Fitting a minibinder to a Myxococcota DUF1232 protein

A protein surface that mixes acidic, basic and nonpolar side chains poses an awkward problem: a binder must cover the greasy parts while compensating any charged group it takes away from water. The largely helical site on this target, a DUF1232 domain-containing protein from Myxococcota, is such a surface.

Target sequence: MAENGFAEAMREAILSLPQDLKAMLRVMEDPDLDDQGRVLASGALLHVLSASNAIPGVKGTLALVDDVLVLRLALERIAQTSPEVVTHHREDEPEIFEPWTVQLDAARAYLGDRGVAVLQKAVDGLPKITFQGHSARECARDQDAATWLYDSVHEAIIQQFEIAPDEVARAVKNAHEILAKVSQRA

Starting minibinder, 67 residues: MSEKARLLKKASRLYRNPKSLSPEELEELIEEIEEFLDSEGKKELTPEELDLIRRAYRYARLYYDPF

Predicted complex (target, then binder):
């Protein structure tokens, strides 16, 4: 029955993904964010974008659970070196970021310390991510790469937003099936 | 004040409190940045000022655009 709380949290996180990508872009673009934090934000966005272009069907849905959790864990990591920036964004957009906390708590309760540690290792790898010829470090430091990242997130949101309601319903249904499989592995 | 100084001031206001700008103010800032970057005035920007203006442009778009 704890799996129902986790399953609902992941459903909500997946459905809010367009809004969440915009919110992470706002964090990334904050001029007060330190270089390491900007690299992590860029890497998290690239991680999600690579999954958005990935394999359709069941594997794509599993990647979405990974992606929404990595996004939330990346923000916690950013807060370790730029706590004032993260606090500012949490206070500015509580309707976006308060659910992140609840959803991540549900994931910790369900997956346990070992399951979360696997995801934290993915966060450690974010600075090294490259997608479509652009690296996380490049996107954090070069204005042409940052513009490309903005355009790529914008395009992903529009394509996802223009997808028929049936495809959204299928993604949510697949998330329930995959969450059952993920809980067996954790 | 100069066009450059006005844009940098508006960019600073956006960073301090992006929700304090109305949709009309955001649209105006976006258009002013586009016009300035297409003008001879952009040659007066230091690399740091150019980075700030380009970042402010994306940030304003993140609050204005309906995507």
């Amino acid at each position: 029955m704890a799996e129902n709380g986790f399953a609902e949290a992941m459903r909500e996180a997946i459905l809010s993904l367009p809004q969440d990508l915009k919110a992470m872009l706002r964090v990334m673009e904050d001029p007060d964010l330190d270089d390491q934090g900007r690299v992590l934000a860029s890497g998290a966005l690239l991680h999600v974008l690579s999954a958005s272009n990935a394999i359709p069907g069941v594997k794509g849905t599993l990647a979405l659970v990974d992606d929404v959790l990595v996004l939330r864990l990346a923000l916690e990591r950013i807060a370790q070196t730029s706590p004032e920036v993260v606090t500012h964004h949490r206070e500015d957009e509580p309707e976006i970021f308060e659910p992140w906390t609840v959803q991540l708590d549900a994931a910790r309760a369900y997956l346990g310390d070992r399951g979360v540690a696997v995801l934290q290792k993915a966060v450690d790898g974010l600075p090294k991510i490259t997608f479509q010829g652009h690296s996380a470090r490049e996107c954090a430091r070069d204005q042409d790469a940052a513009t490309w990242l903005y355009d790529s997130v914008h395009e992903a949101i529009i394509q996802q937003f223009e997808i028929a309601p049936d495809e959204v319903a299928r993604a949510v249904k697949n998330a329930h099936e995959i969450l059952a499989k993920v809980s067996q592995r954790a | 004040m100069s066009e450059k100084a006005r844009l940098l001031k508006k960019a600073s206001r956006l960073y301090r409190n992006p929700k304090s700008l109305s949709p009309e103010e955001l649209e105006e800032l976006i258009e002013e940045i586009e016009e300035f970057l297409d003008s001879e005035g952009k040659k007066e920007l230091t690399p740091e000022e150019l980075d700030l203006i380009r970042r402010a442009y994306r940030y304003a778009r993140l609050y204005y655009d309906p995507f």

All structures and outcomes here came from a structure prediction model, so real binding may differ. In each round, a script made replacements in the running best. Residues belong to the binder unless marked as the target's.

Round 1 made p.Arg16Lys and p.Asp65Glu, and the model found binding far more likely. Loop residue Asp65 had only grazed target Lys22 and Tyr150. Glu65 formed a backbone hydrogen bond with the former and also hydrogen-bonded to the latter, while Lys16 made no lasting contact. Glutamate's extra reach may have helped, though neither replacement was tested alone. Both were kept.

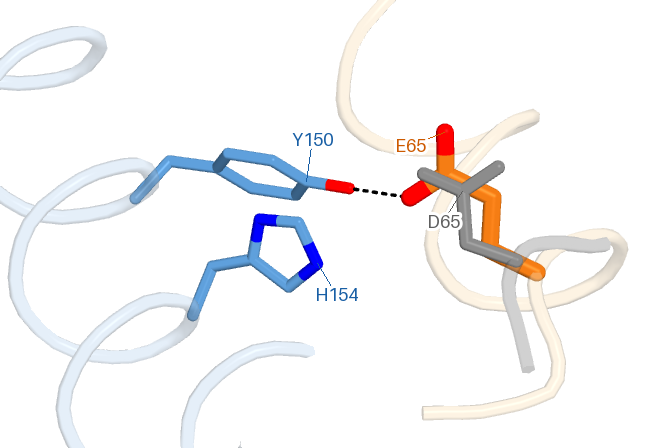
The p.Asp65Glu replacement, with the old side chain gray, the new one orange, and target Tyr150 and His154 blue. These views use one predicted model apiece and draw its polar contacts as dashes; the discussion ignores those that don't recur across predictions.

Round 2 paired p.Glu28Asp with p.Arg54Gln, giving a design far less likely to bind, by the model. Position 28 had no steady partner. In helix 4, Gln54 still rested against target Gln143 but lacked arginine's salt bridge to target Asp144. The pairing left each replacement's share unclear.

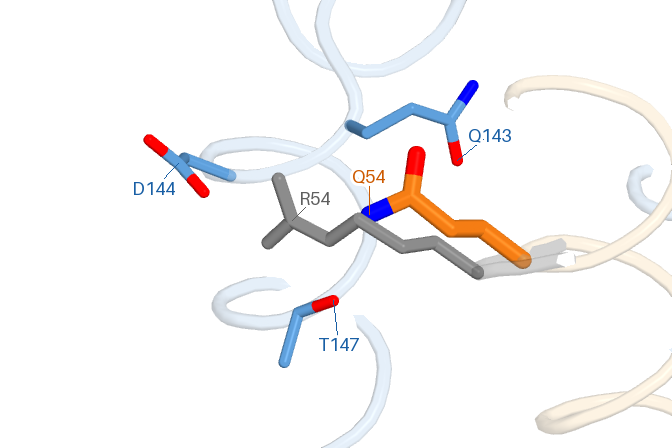
The p.Arg54Gln replacement beside target Gln143, Asp144 and Thr147.

With p.Tyr15Ser and p.Glu65Gln in round 3, predicted binding became much less likely. Tyr15, in helix 1, had lain against target Pro31, a ring that small, polar serine would cover poorly, and glutamine removed the charge at 65. The variant could not be placed reliably, so its contacts were unknown.

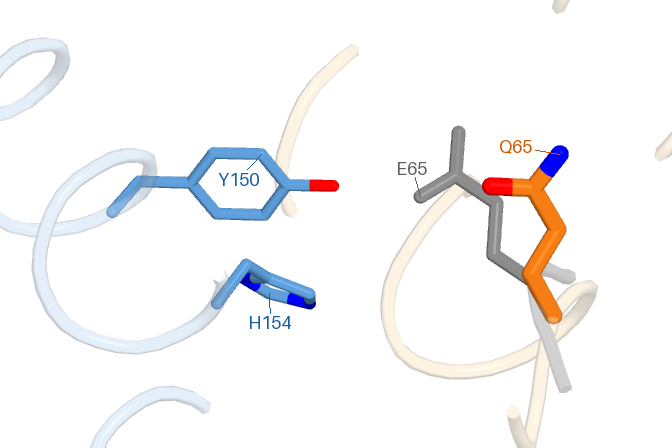
The p.Glu65Gln replacement near target Tyr150 and His154.

Round 4 tried p.Asp51Asn and p.Leu62Lys, both in helix 4; the model rated binding far less likely and found no convincing arrangement. Asp51 had touched target Gln143, while Leu62 had nestled among target Lys22, Leu25, Arg26 and Tyr150. Lysine there would plausibly bury a positive charge beside others.

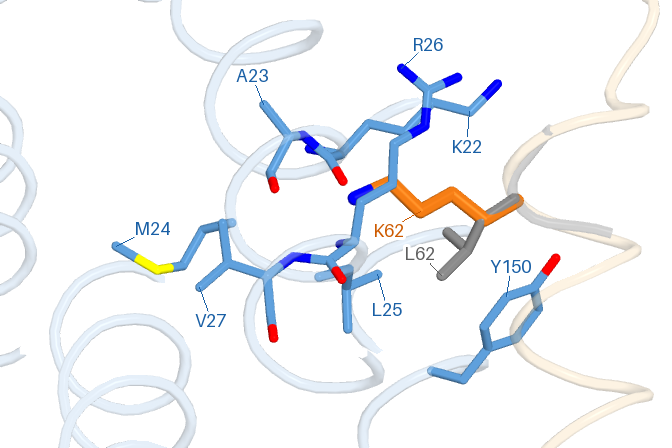
The p.Leu62Lys variant laid onto the earlier pose, among target Lys22, Leu25, Arg26 and Tyr150.

In round 5, p.Asp51Asn and p.Arg54Asp left the design much less likely to bind in the prediction. Both new residues merely brushed target Gln143, and the salt bridge to target Asp144 disappeared. A short acid at 54 may also have repelled that aspartate.

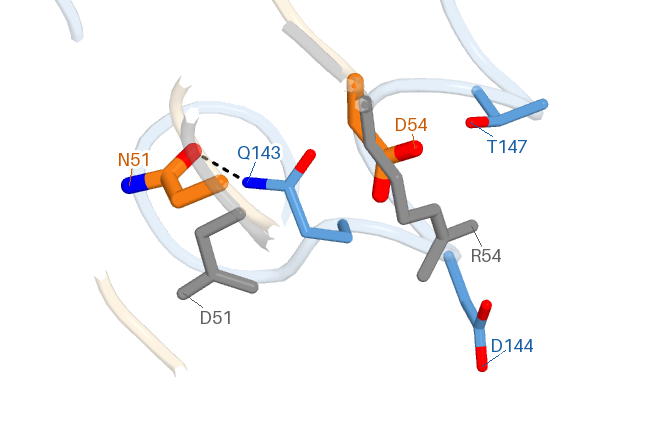
The p.Arg54Asp and p.Asp51Asn replacements near target Gln143, Asp144 and Thr147.

Round 6 combined p.Lys19Asp, p.Arg54Ala, p.Arg58Pro and p.Leu62Met. Modelled binding was far less likely, with no dependable placement. Arg58 had linked target Glu29, Gln143 and Thr147 through polar bonds; proline cannot supply these and tends to break helices. Asp19 also put an acid where lysine had met target Asp92.

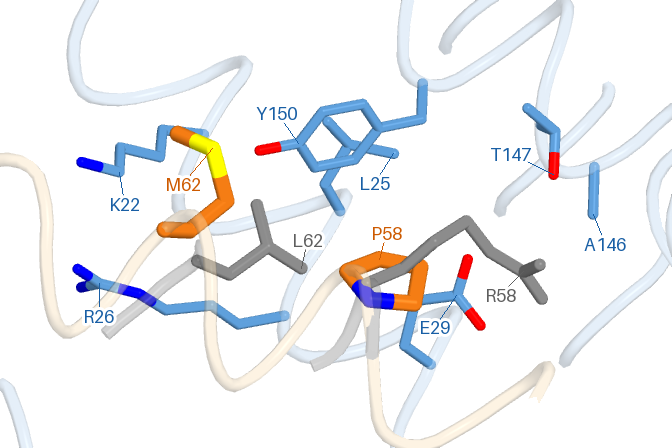
The p.Leu62Met and p.Arg58Pro replacements overlaid on the earlier pose, with target Leu25, Arg26, Glu29 and Tyr150.

Round 7 brought p.Arg54Lys, p.Tyr59Arg, p.Tyr63Phe and p.Phe67Arg, which the model judged far less likely to bind. Tyr59 had leaned on target Arg26, and terminal Phe67 on target Lys22, Tyr150, His154 and Ile157. Swapping these rings for arginines may have caused repulsion, but no trustworthy structure emerged.

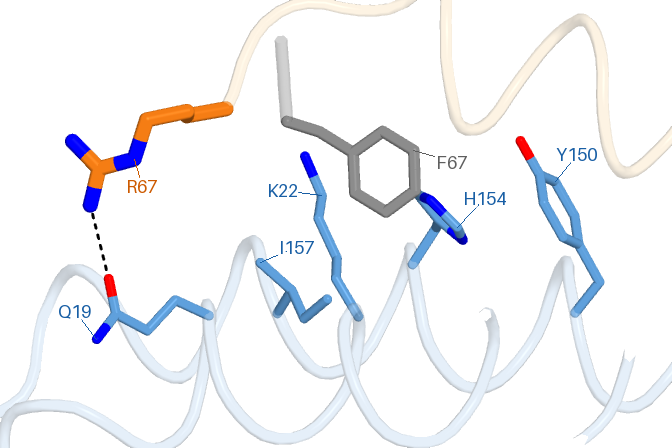
The p.Phe67Arg replacement with target Lys22, Tyr150, His154 and Ile157.

After p.Tyr15His, p.Gly41Lys, p.Pro47Lys and p.Tyr63His in round 8, binding was less likely, by the model. The histidines preserved the tyrosines' contacts with target Pro31 and Arg26, and neither lysine found a stable partner. The contacts did not explain the decline.

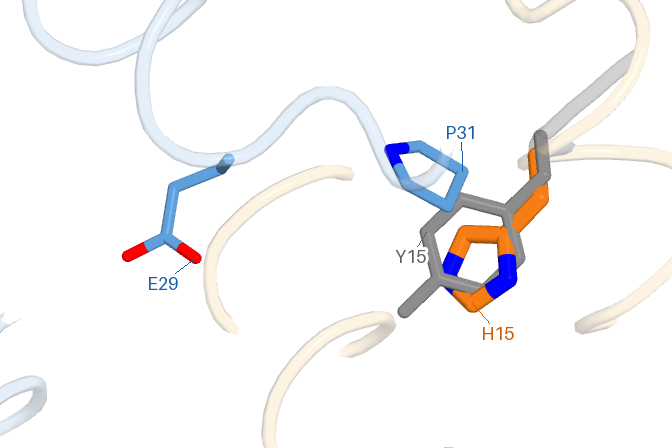
The p.Tyr15His replacement beside target Glu29 and Pro31.

Round 9 introduced p.Lys19Arg, p.Arg55Phe, p.Arg58His and p.Leu62Lys, and the computed likelihood of binding fell sharply. Arg55 and Arg58 had both formed salt bridges with target Glu29. Removing them while charging position 62 probably hurt, although the new placement was uncertain.

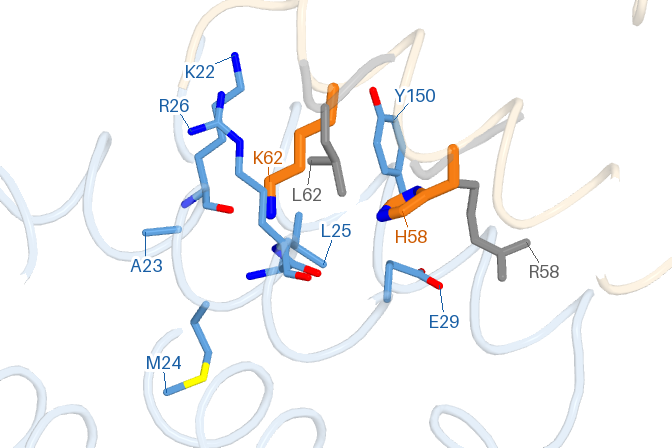
The p.Leu62Lys and p.Arg58His replacements on the earlier pose, with target Leu25, Arg26, Glu29 and Tyr150.

The round 10 pair, p.Arg54Phe and p.Tyr59Phe, made binding far less likely in the model. The new rings still touched target Gln143 and Arg26, respectively, but their predecessors' contacts with target Asp144 and Glu29 were gone. Leu62 and Glu65 also lost backbone hydrogen bonds, suggesting a wider shift.

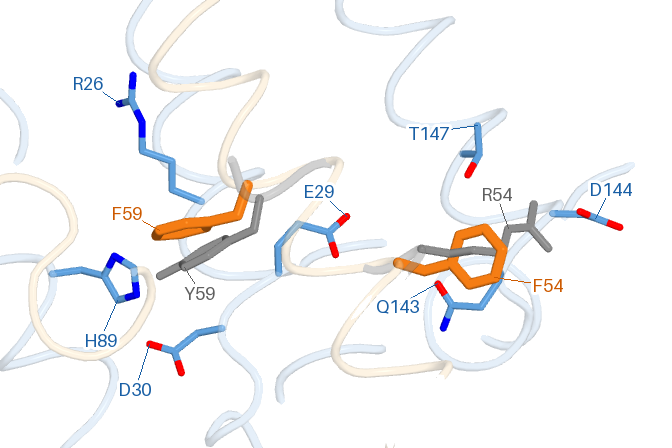
The p.Tyr59Phe and p.Arg54Phe replacements with target Arg26, Glu29, Gln143 and Asp144.

Round 11 tested p.Leu62Gly and p.Phe67Met, and the result was predicted to be much less likely to bind. Gly62 made backbone hydrogen bonds but had no side chain to fill leucine's space. Met67 touched target Pro18 in place of phenylalanine's partners. Lost nonpolar packing was a plausible cause.

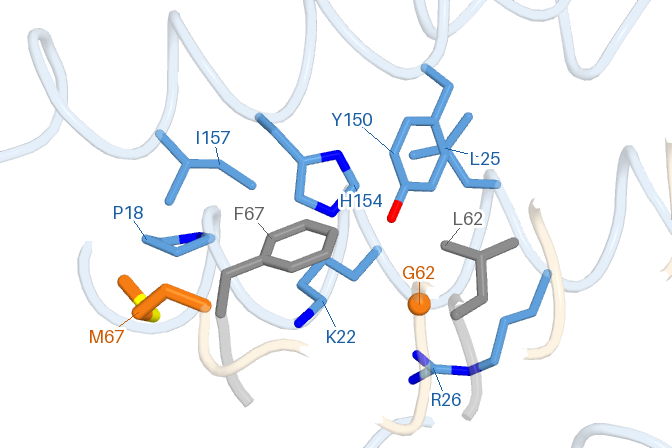
The p.Leu62Gly and p.Phe67Met replacements with target Pro18, Lys22, Leu25, Tyr150 and Ile157.

For round 12, p.Tyr15Met and p.Arg55Leu, the model found binding far less likely and settled on no clear fit. Arg55 had sat near the like charge of target Arg38, but its salt bridge to target Glu29 may have outweighed that penalty. Losing the ring at 15 could also have mattered.

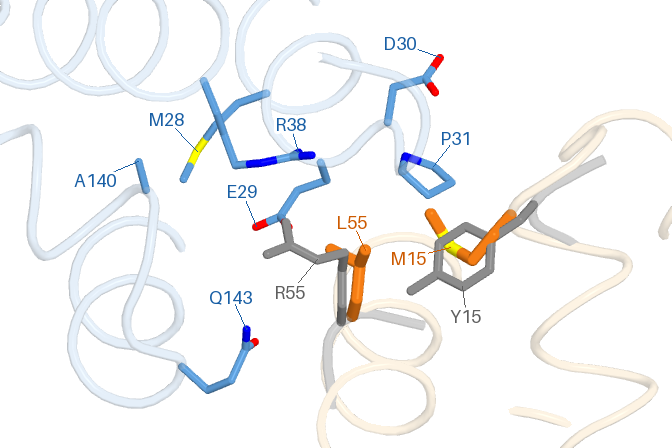
The p.Arg55Leu and p.Tyr15Met replacements on the earlier pose, near target Glu29, Pro31 and Arg38.

Round 13 made p.Lys19Gln, p.Tyr59His, p.Arg61Met and p.Phe67Ser. By the model, this variant was far less likely to bind, and its position was unresolved. Arg61 and Phe67 had both lain against target Tyr150, and serine could hardly replace a ring's surface, though no single cause was isolated.

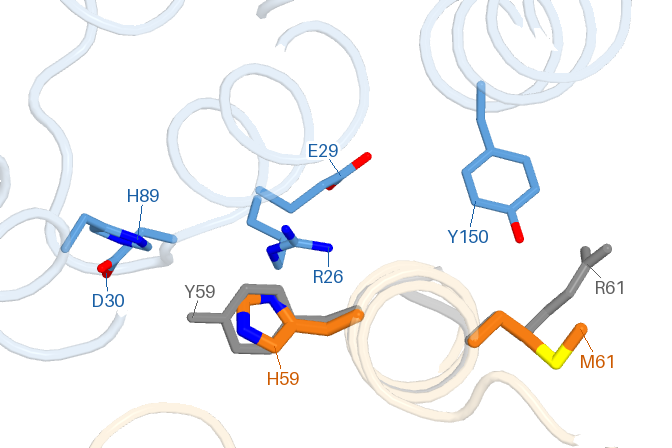
The p.Tyr59His and p.Arg61Met replacements with target Arg26, Glu29 and Tyr150.

In round 14, p.Arg55Lys and p.Leu62Lys greatly lowered the predicted chance of binding. Position 55 kept its charge, while leucine's nonpolar seat again received lysine. Like the other Lys62 variants, this one had no reliable placement, which pointed toward that shared change.

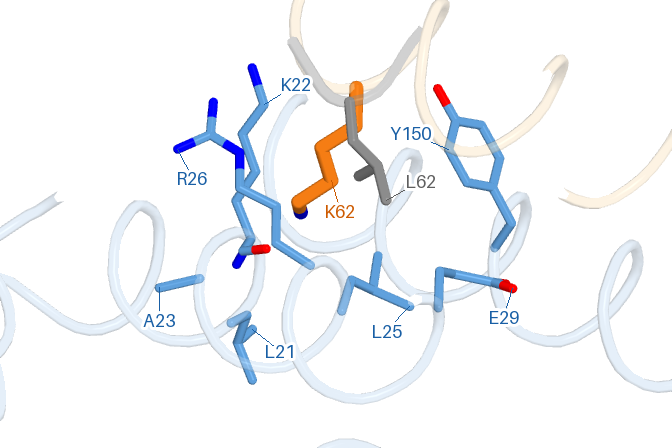
The p.Leu62Lys variant overlaid on the earlier pose, beside target Lys22, Leu25, Arg26 and Tyr150.

Round 15 combined p.Tyr15Phe, p.Glu40Pro, p.Arg54Gln and p.Tyr63Asp, and the design became more likely to bind, by the model. Asp63 turned tyrosine's packing against target Arg26 into a salt bridge. Phe15 stayed on target Pro31 and added a backbone hydrogen bond with target His88, while Pro40 had no steady partner. These gains may have offset losses, including the bridge from 54 to target Asp144. All four replacements were carried forward.

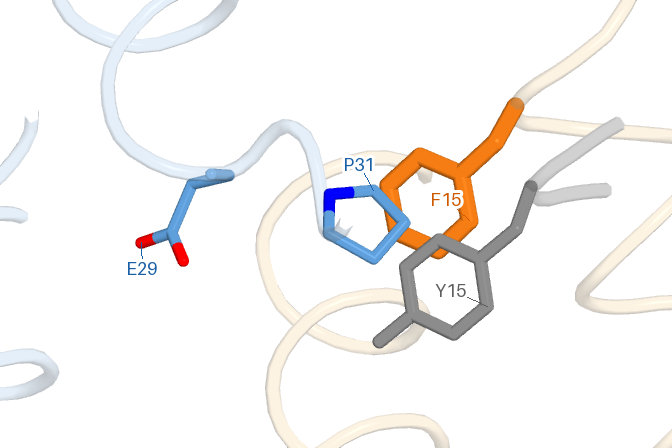
The p.Tyr15Phe replacement beside target Glu29 and Pro31.

With p.Asn17Lys and p.Leu21Phe in round 16, the model rated binding more likely. Neither loop position held a steady target contact before or after, so the contacts offered no explanation. Both joined the running best.

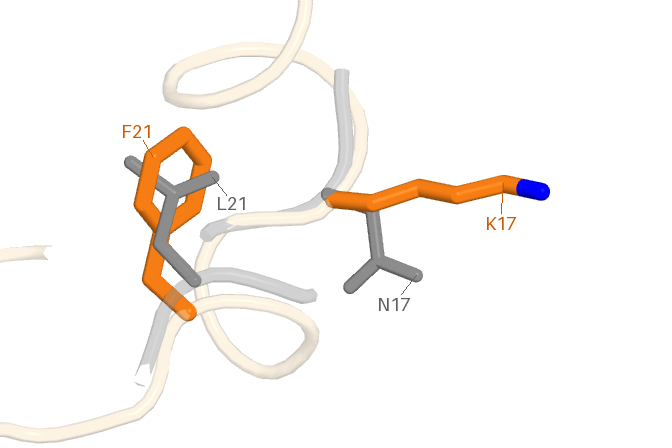
The p.Asn17Lys and p.Leu21Phe replacements, with no target residue close enough to draw.

Round 17 tried p.Lys16Arg, p.Lys17Asn, p.Gln54Arg and p.Asp63Tyr, leaving predicted binding about as likely as before. These reversions restored the salt bridge from 54 to target Asp144 and removed the one from 63 to target Arg26, perhaps an even trade. The running best stayed unchanged.

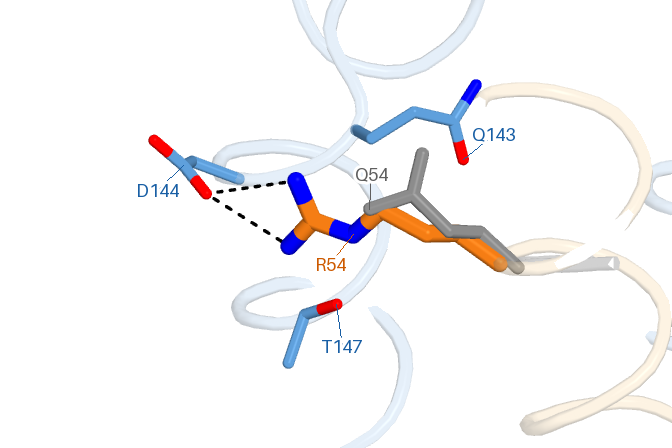
The p.Gln54Arg replacement near target Gln143, Asp144 and Thr147.

Round 18 introduced p.Pro18Ala, p.Leu52Val, p.Gln54His and p.Arg58Ala, making binding less likely in the model. His54 gained a hydrogen bond to target Gln143, but Val52 lost leucine's contact with target Pro31. Ala58 merely rested on target Glu29, and losing arginine's salt bridge and hydrogen bonds probably contributed.

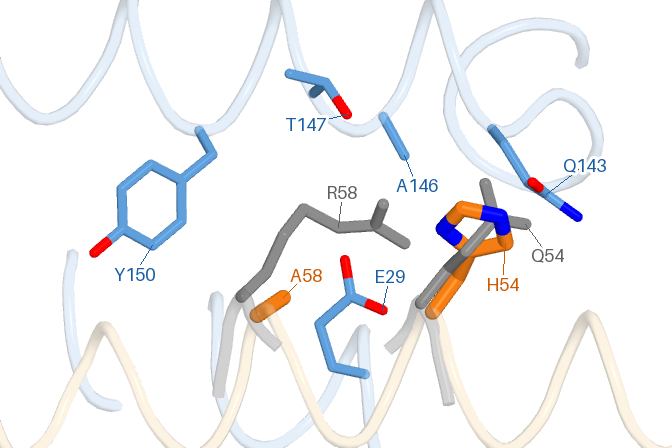
The p.Arg58Ala and p.Gln54His replacements with target Glu29, Gln143, Thr147 and Tyr150.

The overall best came from round 16. It had a confidently predicted interface and was far more likely to bind than the start, by the model. It carried p.Tyr15Phe, p.Arg16Lys, p.Asn17Lys, p.Leu21Phe, p.Glu40Pro, p.Arg54Gln, p.Tyr63Asp and p.Asp65Glu.

Final sequence: MSEKARLLKKASRLFKKPKSFSPEELEELIEEIEEFLDSPGKKELTPEELDLIQRAYRYARLDYEPF

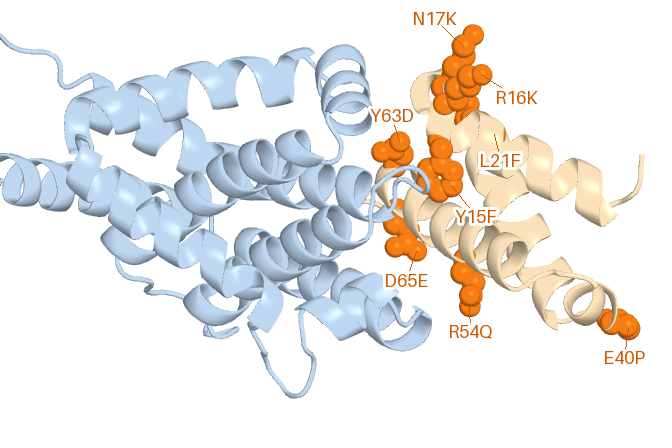
The whole final complex, with the target pale blue, the binder pale orange, and side chains that differ from the start as orange spheres.

Since replacements always came in groups, preferences at single positions remain inferences. The predictions favored an interface carried by helix 4 and the tail after it: arginines at 55 and 58 against target Glu29, leucine at 62 between target Leu25 and Tyr150, tyrosine at 59 on target Arg26, and phenylalanine at 67 by target His154 and Ile157. Around these, they favored Glu65 hydrogen-bonding to target Tyr150, Arg61 pairing with target Asp151, Lys19 reaching the backbone of target Asp92, and phenylalanine or tyrosine at 15 over target Pro31. Either Gln54 with Asp63 or Arg54 with Tyr63 was accommodated. The predictions disfavored designs that put lysine or glycine at 62, removed the arginines facing target Glu29, or gave up the ring at 67.